The starting design is a nanobody modelled against an antitoxin from Enterobacterales, possibly a single domain of that protein.

Target sequence: MTIMKTKYIVIIQRAWRNDSGIGIIYSSDQIGFDKRDKAIAHGFKLGEGDDFNIGVLVNDRLVSIDWMNKPVDTEPHVLREAEEQLCLI

Starting nanobody: QVQLVESGGGLVQAGGSLRLSCAASGSISSLNAMGWYRQAPGKQRDFLAVISIDGDAYYADSVKGRFTISRDNAKNTAYLQMNSLKVEDTAVYYCAASEGGFLSYRYWGQGTQVTVSS

This is the structural model for those sequences.
């Protein structure tokens, strides 16, 4: 039996643009939840004007960025960039 | 543009029930979440509940078991059923809606007063 550790974090994605280019800033308060429902409630509790996403961590690696319970980004290079910005790796 | 109109607020005795409604209008083809918050005088706004377009509901711990969120997608309306009301539930209740996804916006109603008397 393989044991997988799944954690959920709140991620906010914001676009930036300047003379050098366009990109995405990923931020998180890094609070990990064992249950997706708790992470979703936490995201709505933060009360910011922008929406948030749920980062799904399996064995400490980001495997998906979800809107609530639906994946919206699973592209490996996007997930790696988010991990680097969030200091998860 | 999306507009949210709350209704159903009012005065109710402690132990009573009240059902709030929030009707969305405008460019509403993709409201992926609708939810409820409240704010009592002198306090920060509290999250209460949210429901996705697929009907998945999520609640703050403080109201789990007492409040139930639902939505009617054909009417673009969300509901908050509030049971076993307490005086501390007295607040202005706000509807919110979210487009969801990347860089989306959250829309807010103007609020409806709920007053729970002992």
């Amino acid at each position: 039996m393989t044991i997988m550790k799944t954690k959920y974090i709140v991620i906010i994605q914001r676009a930036w643009r300047n003379d050098s280019g366009i990109g995405i800033i990923y931020s998180s308060d890094q609070i990990g939840f064992d249950k997706r429902d708790k992470a979703i409630a936490h995201g709505f509790k933060l009360g910011e004007g922008d929406d948030f996403n749920i980062g799904v961590l399996v064995n400490d690696r980001l495997v998906s960025i979800d809107w609530m319970n639906k994946p919206v980004d699973t592209e490996p290079h996007v997930l790696r960039e988010a991990e680097e910005q969030l200091c998860l790796i | 543009q999306v507009q949210l109109v709350e209704s159903g607020g009012g005065l109710v005795q402690a132990g009573g029930s009240l059902r709030l409604s929030c009707a969305a209008s405008g460019s509403i083809s993709s409201l992926n979440a609708m939810g409820w918050y409240r704010q009592a005088p002198g306090k920060q706004r509290d999250f209460l509940a949210v429901i996705s377009i697929d009907g998945d509901a999520y609640y703050a711990d403080s109201v789990k078991g007492r409040f139930t969120i639902s939505r009617d997608n054909a009417k673009n309306t969300a509901y908050l059923q509030m049971n076993s009301l307490k005086v501390e539930d007295t607040a202005v209740y706000y509807c919110a809606a979210s487009e969801g996804g990347f860089l989306s916006y959250r829309y807010w109603g103007q609020g409806t007063q709920v007053t729970v008397s002992s």

Residues are numbered sequentially along each chain, not by an antibody scheme. Every structure here, and every gain, loss or tie, is a computed estimate rather than a measurement.

The nanobody's framework lies along a target helix. Binder F47 rests on target A41, F44 and K45, and binder D61 forms a salt bridge with target K38. CDR2 covers target D37, I40, F44 and the stretch from M68 to K70, while CDR1 meets target W67. CDR3 reaches target F44 and the strand residues Q13, A15, I24 and D51. Each round mutates the current lead, the best design so far, and is compared with it.

Round 1 combines V50L in CDR2 with F102Y and L103W in CDR3, and ranks far lower. In the lead, V50 sits against target F44 and M68, F102 against target Q13 and I24, and L103 against target A15. All the replacements are larger, so crowding is plausible, but the variant cannot be placed reliably enough to tell.

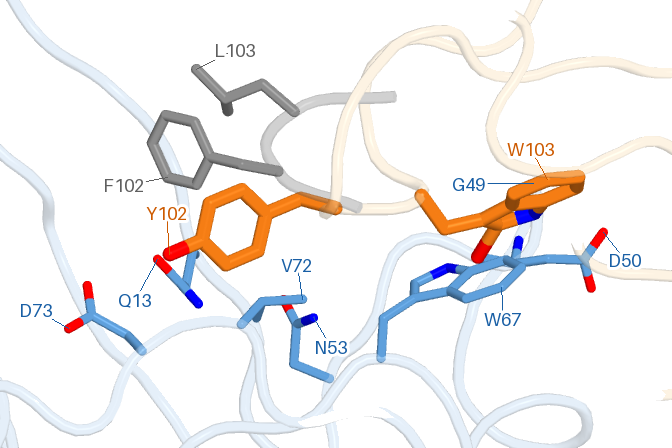
F102Y and L103W near target Q13, N53 and W67, with old side chains in gray, new ones in orange and target residues in blue. Each close-up shows one of several predicted models, with close polar atoms joined by dashes; only those that persist from model to model count as bonds in the text.

Round 2 tries Y58R in CDR2 with G101A and R106Y in CDR3, and is predicted to bind much more weakly. Originally Y58 lies across target D37, I40 and M68, G101 grazes target D51 and W67, and R106 leans on target F44. The new binding geometry is uncertain, so contacts cannot explain the loss.

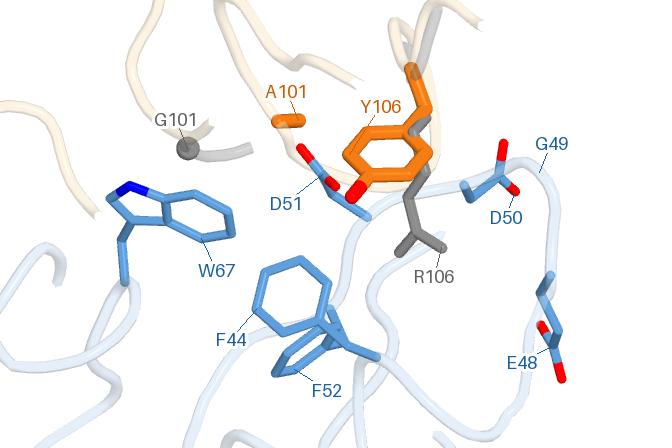
R106Y and G101A, laid onto the earlier pose, near target F44, D51 and W67.

In round 3, D54A in CDR2 with S98A and F102L in CDR3 is computed to be unfavorable. A54 has no charge to keep the salt bridge to target K70, and A98 loses a faint contact with target D51. L102 leaves target Q13 and I24 for D51, a charged neighbor that probably suits a hydrocarbon side chain less well.

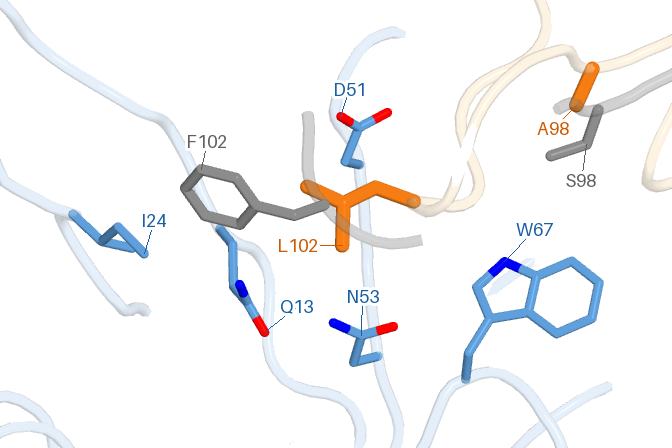
F102L and S98A near target Q13, I24 and D51.

Round 4 pairs D54L with Y58R and ranks far lower. This removes both the acid facing target K70 and the ring covering target D37, I40 and M68. Arginine might seem a natural partner for D37, but no dependable complex emerges to support that idea.

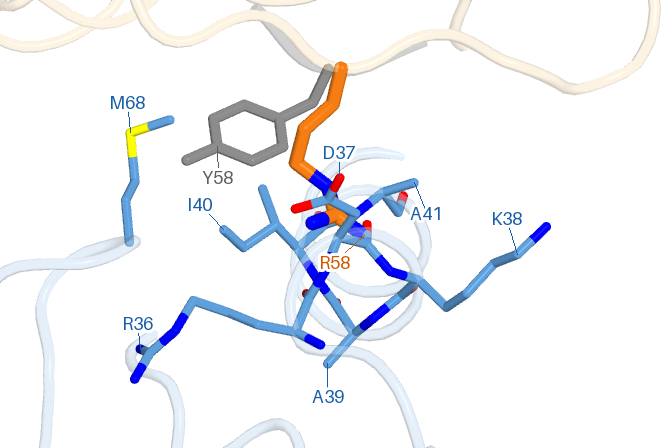
Y58R, laid onto the earlier pose, near target D37, I40 and M68.

Round 5 introduces A33Y in CDR1 with S98I, and is predicted to weaken binding. Y33 spreads from target W67 onto F44 and M68, I98 reaches target F44, and binder R106 gains a hydrogen bond to the target G47 backbone. However, binder N32, D54 and D56 lose their respective links to target W67, K70 and N69. The added bulk may win local contact while displacing its neighbors.

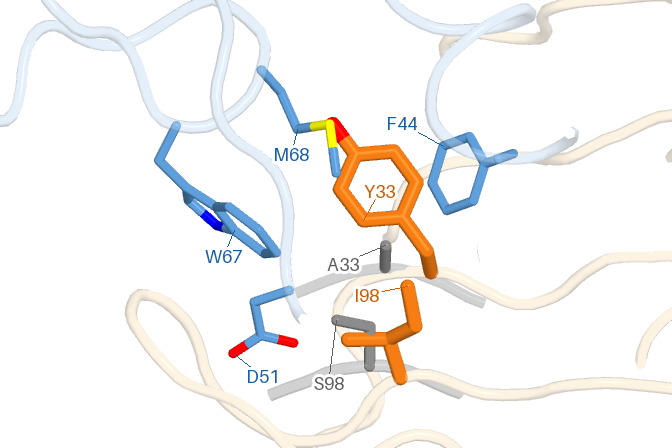
A33Y and S98I near target F44, W67 and M68.

Round 6 makes R106K alone, and the ranking is essentially unchanged. Lysine keeps the positive charge but loses arginine's contact with target F44, which suggests that this contact contributes little.

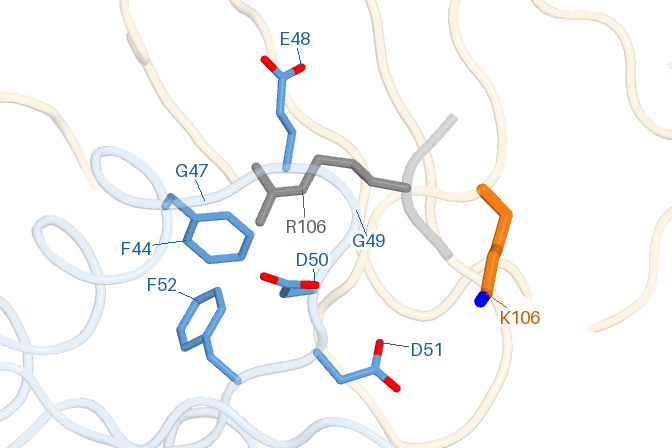
R106K near target F44, E48 and D50.

Round 7 changes CDR3 with G100R, F102W and S104Y, and ranks lower. In the lead, G100 skims target D51 and W67, F102 covers target Q13 and I24, and S104 hydrogen bonds to target D51. The loop may not accommodate so much extra volume, though the modelled arrangement is too uncertain to show it.

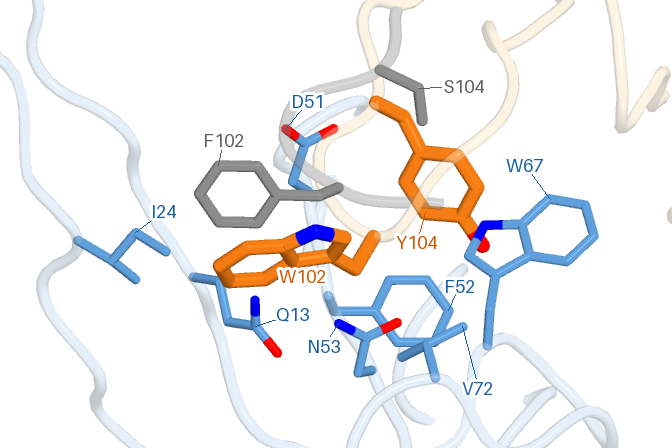
F102W and S104Y near target Q13, I24, D51 and W67.

Round 8 tests S52L in CDR2, which is predicted to bind more weakly. Leucine touches target M68 as serine did, but binder Y58 loses its own contact with M68, and binder K64 moves away from the like-charged target K38. A hydrophobic residue beside methionine looks attractive, yet here its size seems to disturb the surrounding fit.

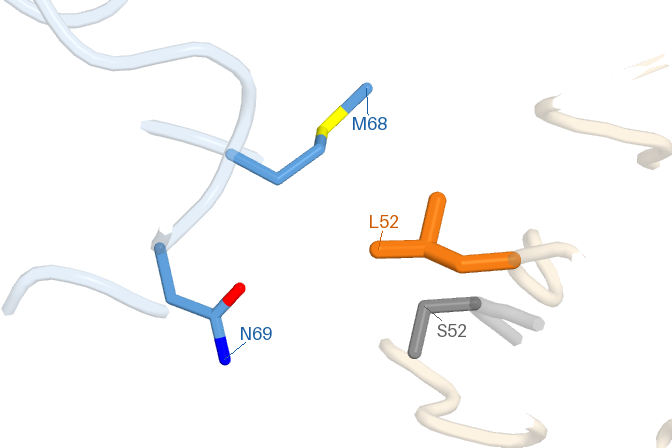
S52L beside target M68 and N69.

In round 9, Y105N and R106F in CDR3 are computed to be favorable, and both enter the current lead. Position 105 has no persistent target contact before or after. F106 keeps the contact with target F44 and adds G49. An aromatic ring plausibly suits this surface better than a flexible, charged chain, but the two mutations are not tested separately.

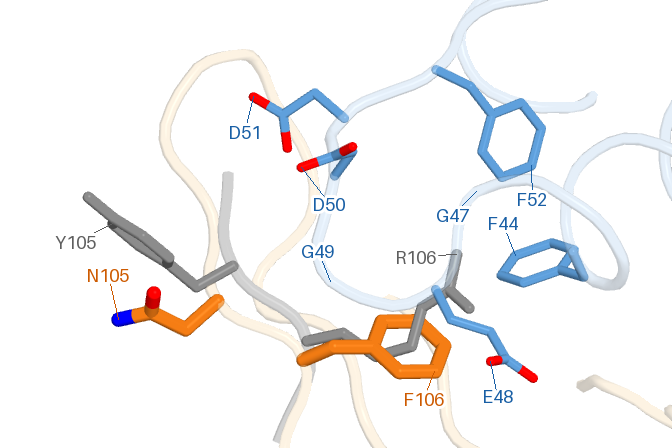
R106F and Y105N near target F44, G49 and D50.

Round 10 makes L103F and ranks about level, so it is not kept. In this lead, L103 hydrogen bonds through its backbone to target D51. F103 instead lies against target R14, A15 and I24, apparently trading a polar link for packing of similar worth.

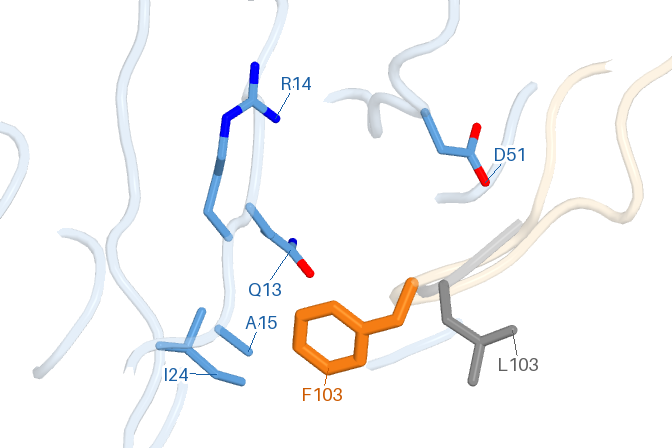
L103F near target R14, A15, I24 and D51.

Round 11 combines A33P, G101Y and S104K, and is predicted to bind more tightly, becoming the current lead. P33 fits against target F44, W67 and M68, which alanine only brushed. Y101 covers target W67 and V72, where glycine offered no side chain. K104 retains a backbone hydrogen bond to target D51, and adds a salt bridge to it, a hydrogen bond to the target F52 backbone and contact with W67. Binder N32 swaps packing against W67 for a backbone hydrogen bond, while binder S52 and Y58 loosen from target M68. Lysine's reach and charge suit an acidic partner, but the gain belongs to the whole set.

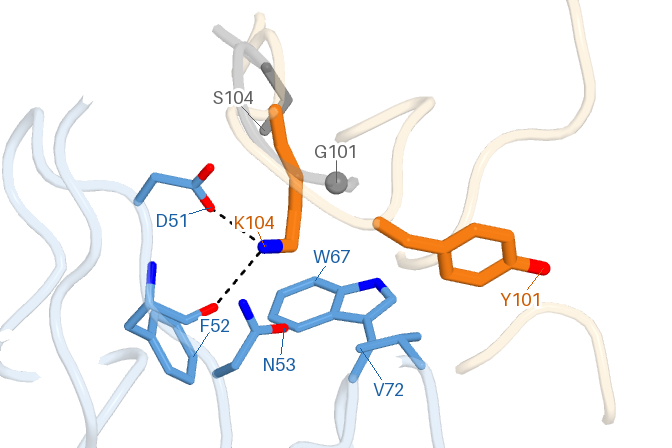
S104K and G101Y near target D51, F52, W67 and V72.

Round 12 tries Y58Q, Y101I and F106W, and ranks far lower. Q58 hydrogen bonds to target D37 but gives up I40, and I101 no longer holds target W67 or V72. W106 extends over target F44, G49 and D50 and bonds to the G49 backbone. These additions evidently fail to offset the losses, which may lie in the missing tyrosine rings.

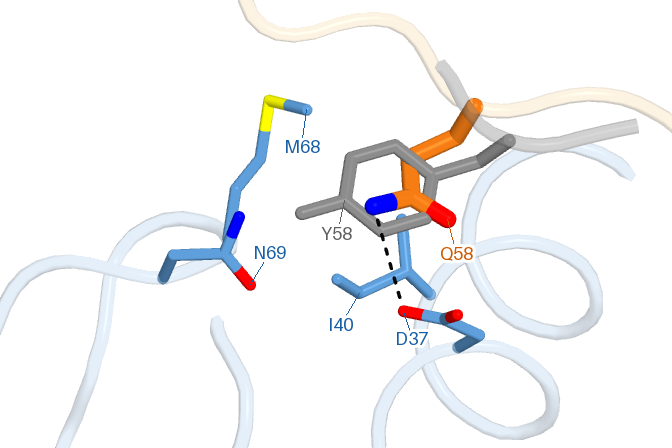
Y58Q near target D37, I40 and M68.

Round 13 brings P33A, D56N and Y101R, and is computed to be strongly unfavorable. A33 retains only a light touch on target W67, and N56 in CDR2 loses aspartate's hydrogen bond to target N69. R101 still covers target W67 and V72, but binder K104 loses its salt bridge and its bond to target F52, and binder N32 its bond to W67. Renewed contacts with target M68 and a new one with E48 do not appear to compensate.

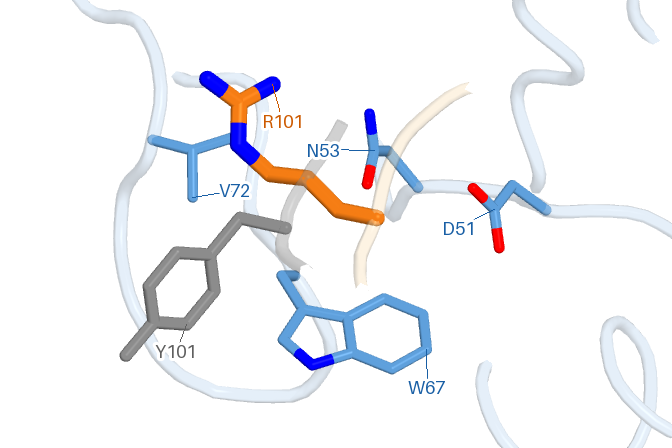
Y101R near target D51, W67 and V72.

Round 14 pairs N32L with S52L, and is predicted to weaken binding greatly. L32 loses the backbone hydrogen bond to target W67. L52 presses more closely on target M68, but binder P33 leaves target F44 and M68, and binder F47 leaves target K45. As in round 8, leucine at 52 comes with a neighbor's loss of M68, consistent with limited room.

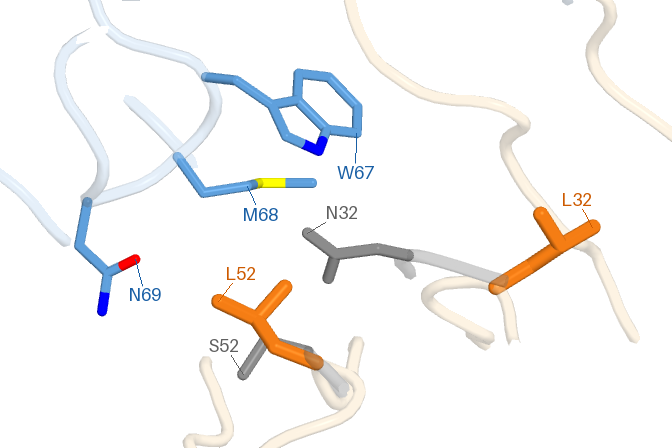
S52L and N32L near target W67, M68 and N69.

In round 15, N32V with P33Y ranks far lower. V32 loses the bond to target W67, and Y33 keeps target F44 and W67 but not M68. Farther away, binder Y101 slips off target V72, and binder F102 off target Q13 and I24. Changes in CDR1 thus seem able to unsettle CDR3.

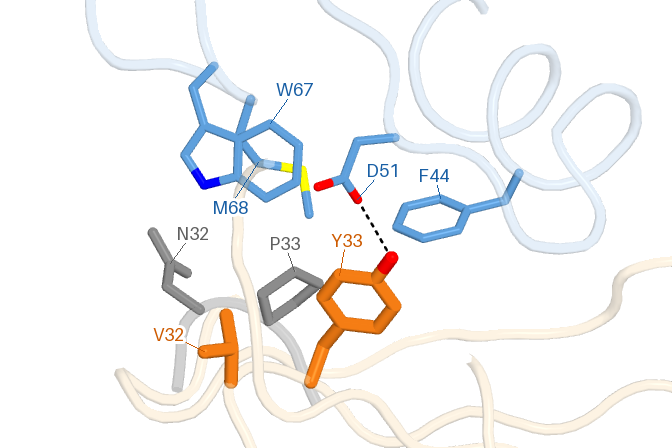
P33Y and N32V near target F44, W67 and M68.

Round 16 makes Y58D and Y101A, and is predicted to bind far more weakly. It removes the rings covering target D37 and I40 on one side and W67 and V72 on the other. Aspartate could also repel target D37, although the model finds no trustworthy placement in which to check this.

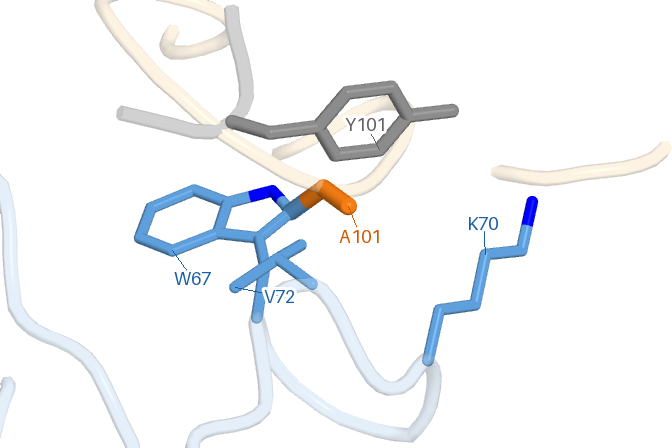
Y101A near target W67, K70 and V72.

Round 17 combines P33M with F102L, and is computed to be very unfavorable. M33 keeps target F44 and M68 but loses W67, while L102 loses target Q13 and I24. Binder Y58 gains target M68 and N69, but the backbone bonds from binder N32 to target W67 and binder K104 to target D51 disappear. Being hydrophobic is apparently not enough, and shape matters too.

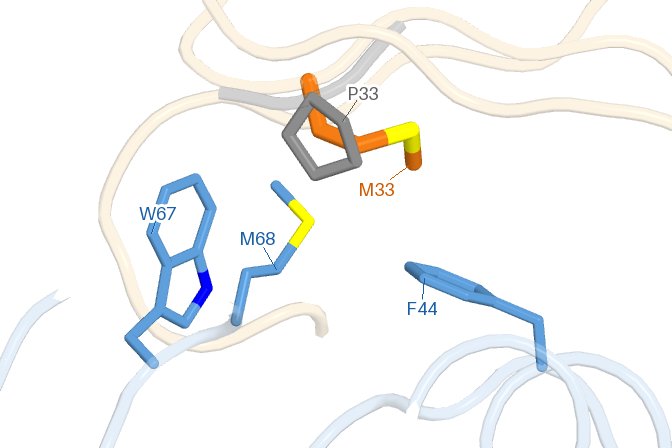
P33M near target F44, W67 and M68.

Round 18 tries S52Y with Y58S and ranks far lower. It puts a large ring where serine grazes target M68 and takes away the ring over target D37 and I40. Crowding and lost packing are both possible, but the complex is too poorly defined to distinguish them.

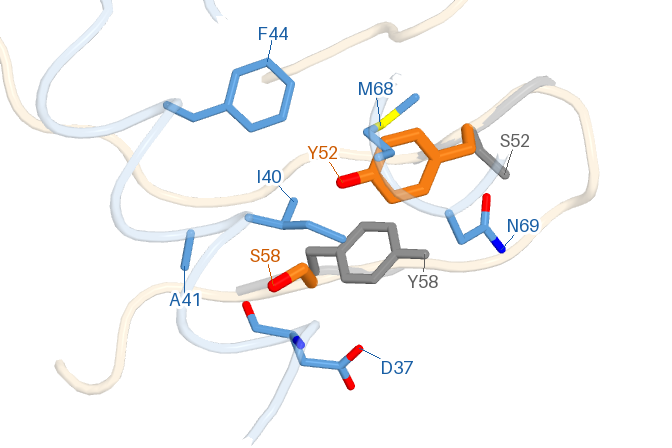
Y58S and S52Y, laid onto the earlier pose, near target D37, I40 and M68.

Round 19 returns to L103F, which is predicted to strengthen binding and is carried forward. F103 exchanges leucine's backbone bond to target D51 for contact with target Q13, R14, A15 and I24. Its neighbor F102 gains a backbone hydrogen bond to target N53 and reaches target V72 and D73. The same mutation was neutral in round 10, so its value appears to depend on the mutations from round 11, perhaps because they position the loop differently.

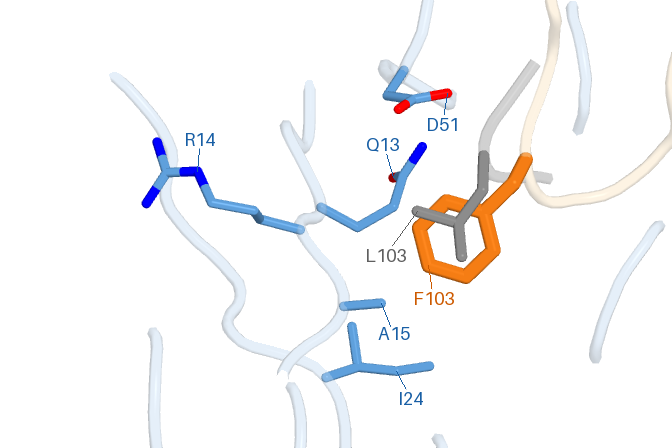
L103F near target Q13, R14, A15 and I24.

This design is the best overall. It carries A33P, G101Y, L103F, S104K, Y105N and R106F, ranks far higher than the start, and has a confidently predicted interface.

Final nanobody: QVQLVESGGGLVQAGGSLRLSCAASGSISSLNPMGWYRQAPGKQRDFLAVISIDGDAYYADSVKGRFTISRDNAKNTAYLQMNSLKVEDTAVYYCAASEGYFFKNFYWGQGTQVTVSS

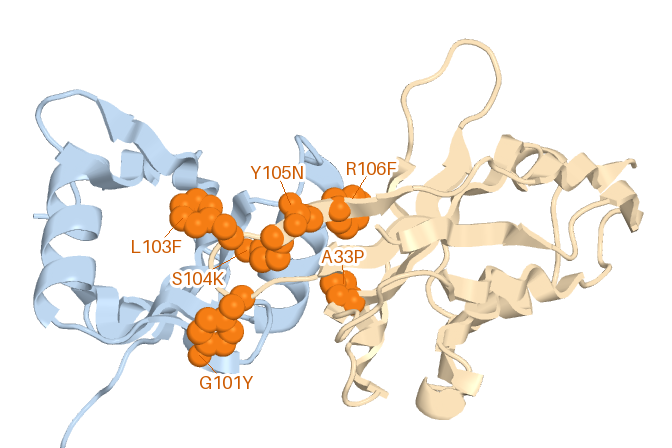
The final complex, with the target in pale blue, the binder in pale orange and side chains that differ from the start as orange spheres.

For this target, the predictions favor aromatic coverage of the strands. Binder F102 spans target Q13, I24, Y26, I65, V72 and D73, with F103 beside it over target R14 and A15. They favor a long, positive hydrogen-bond donor at 104, near target D51, F52 and N53, and a compact proline at 33, against target F44, W67 and M68. Binder Y101 and F106 arrive in favorable combinations, though neither is among the final model's main contacts.

The predictions also favor keeping the inherited anchors. Binder F47, V50 and Y58 provide packing along the target helix, where binder Y37 bonds to the backbone of F44 and binder D61 pairs with K38. Binder N32 and D56 hydrogen bond to target W67 and N69, respectively.

What they disfavor is bulk at binder position 52, large side chains at 33, and replacement of N32, Y58, Y101 or F102. Of these warnings, only the one about 52 rests on a mutation tested alone. Throughout, the favored side chain is one that adds contact while leaving its neighbors' packing and hydrogen bonds largely in place.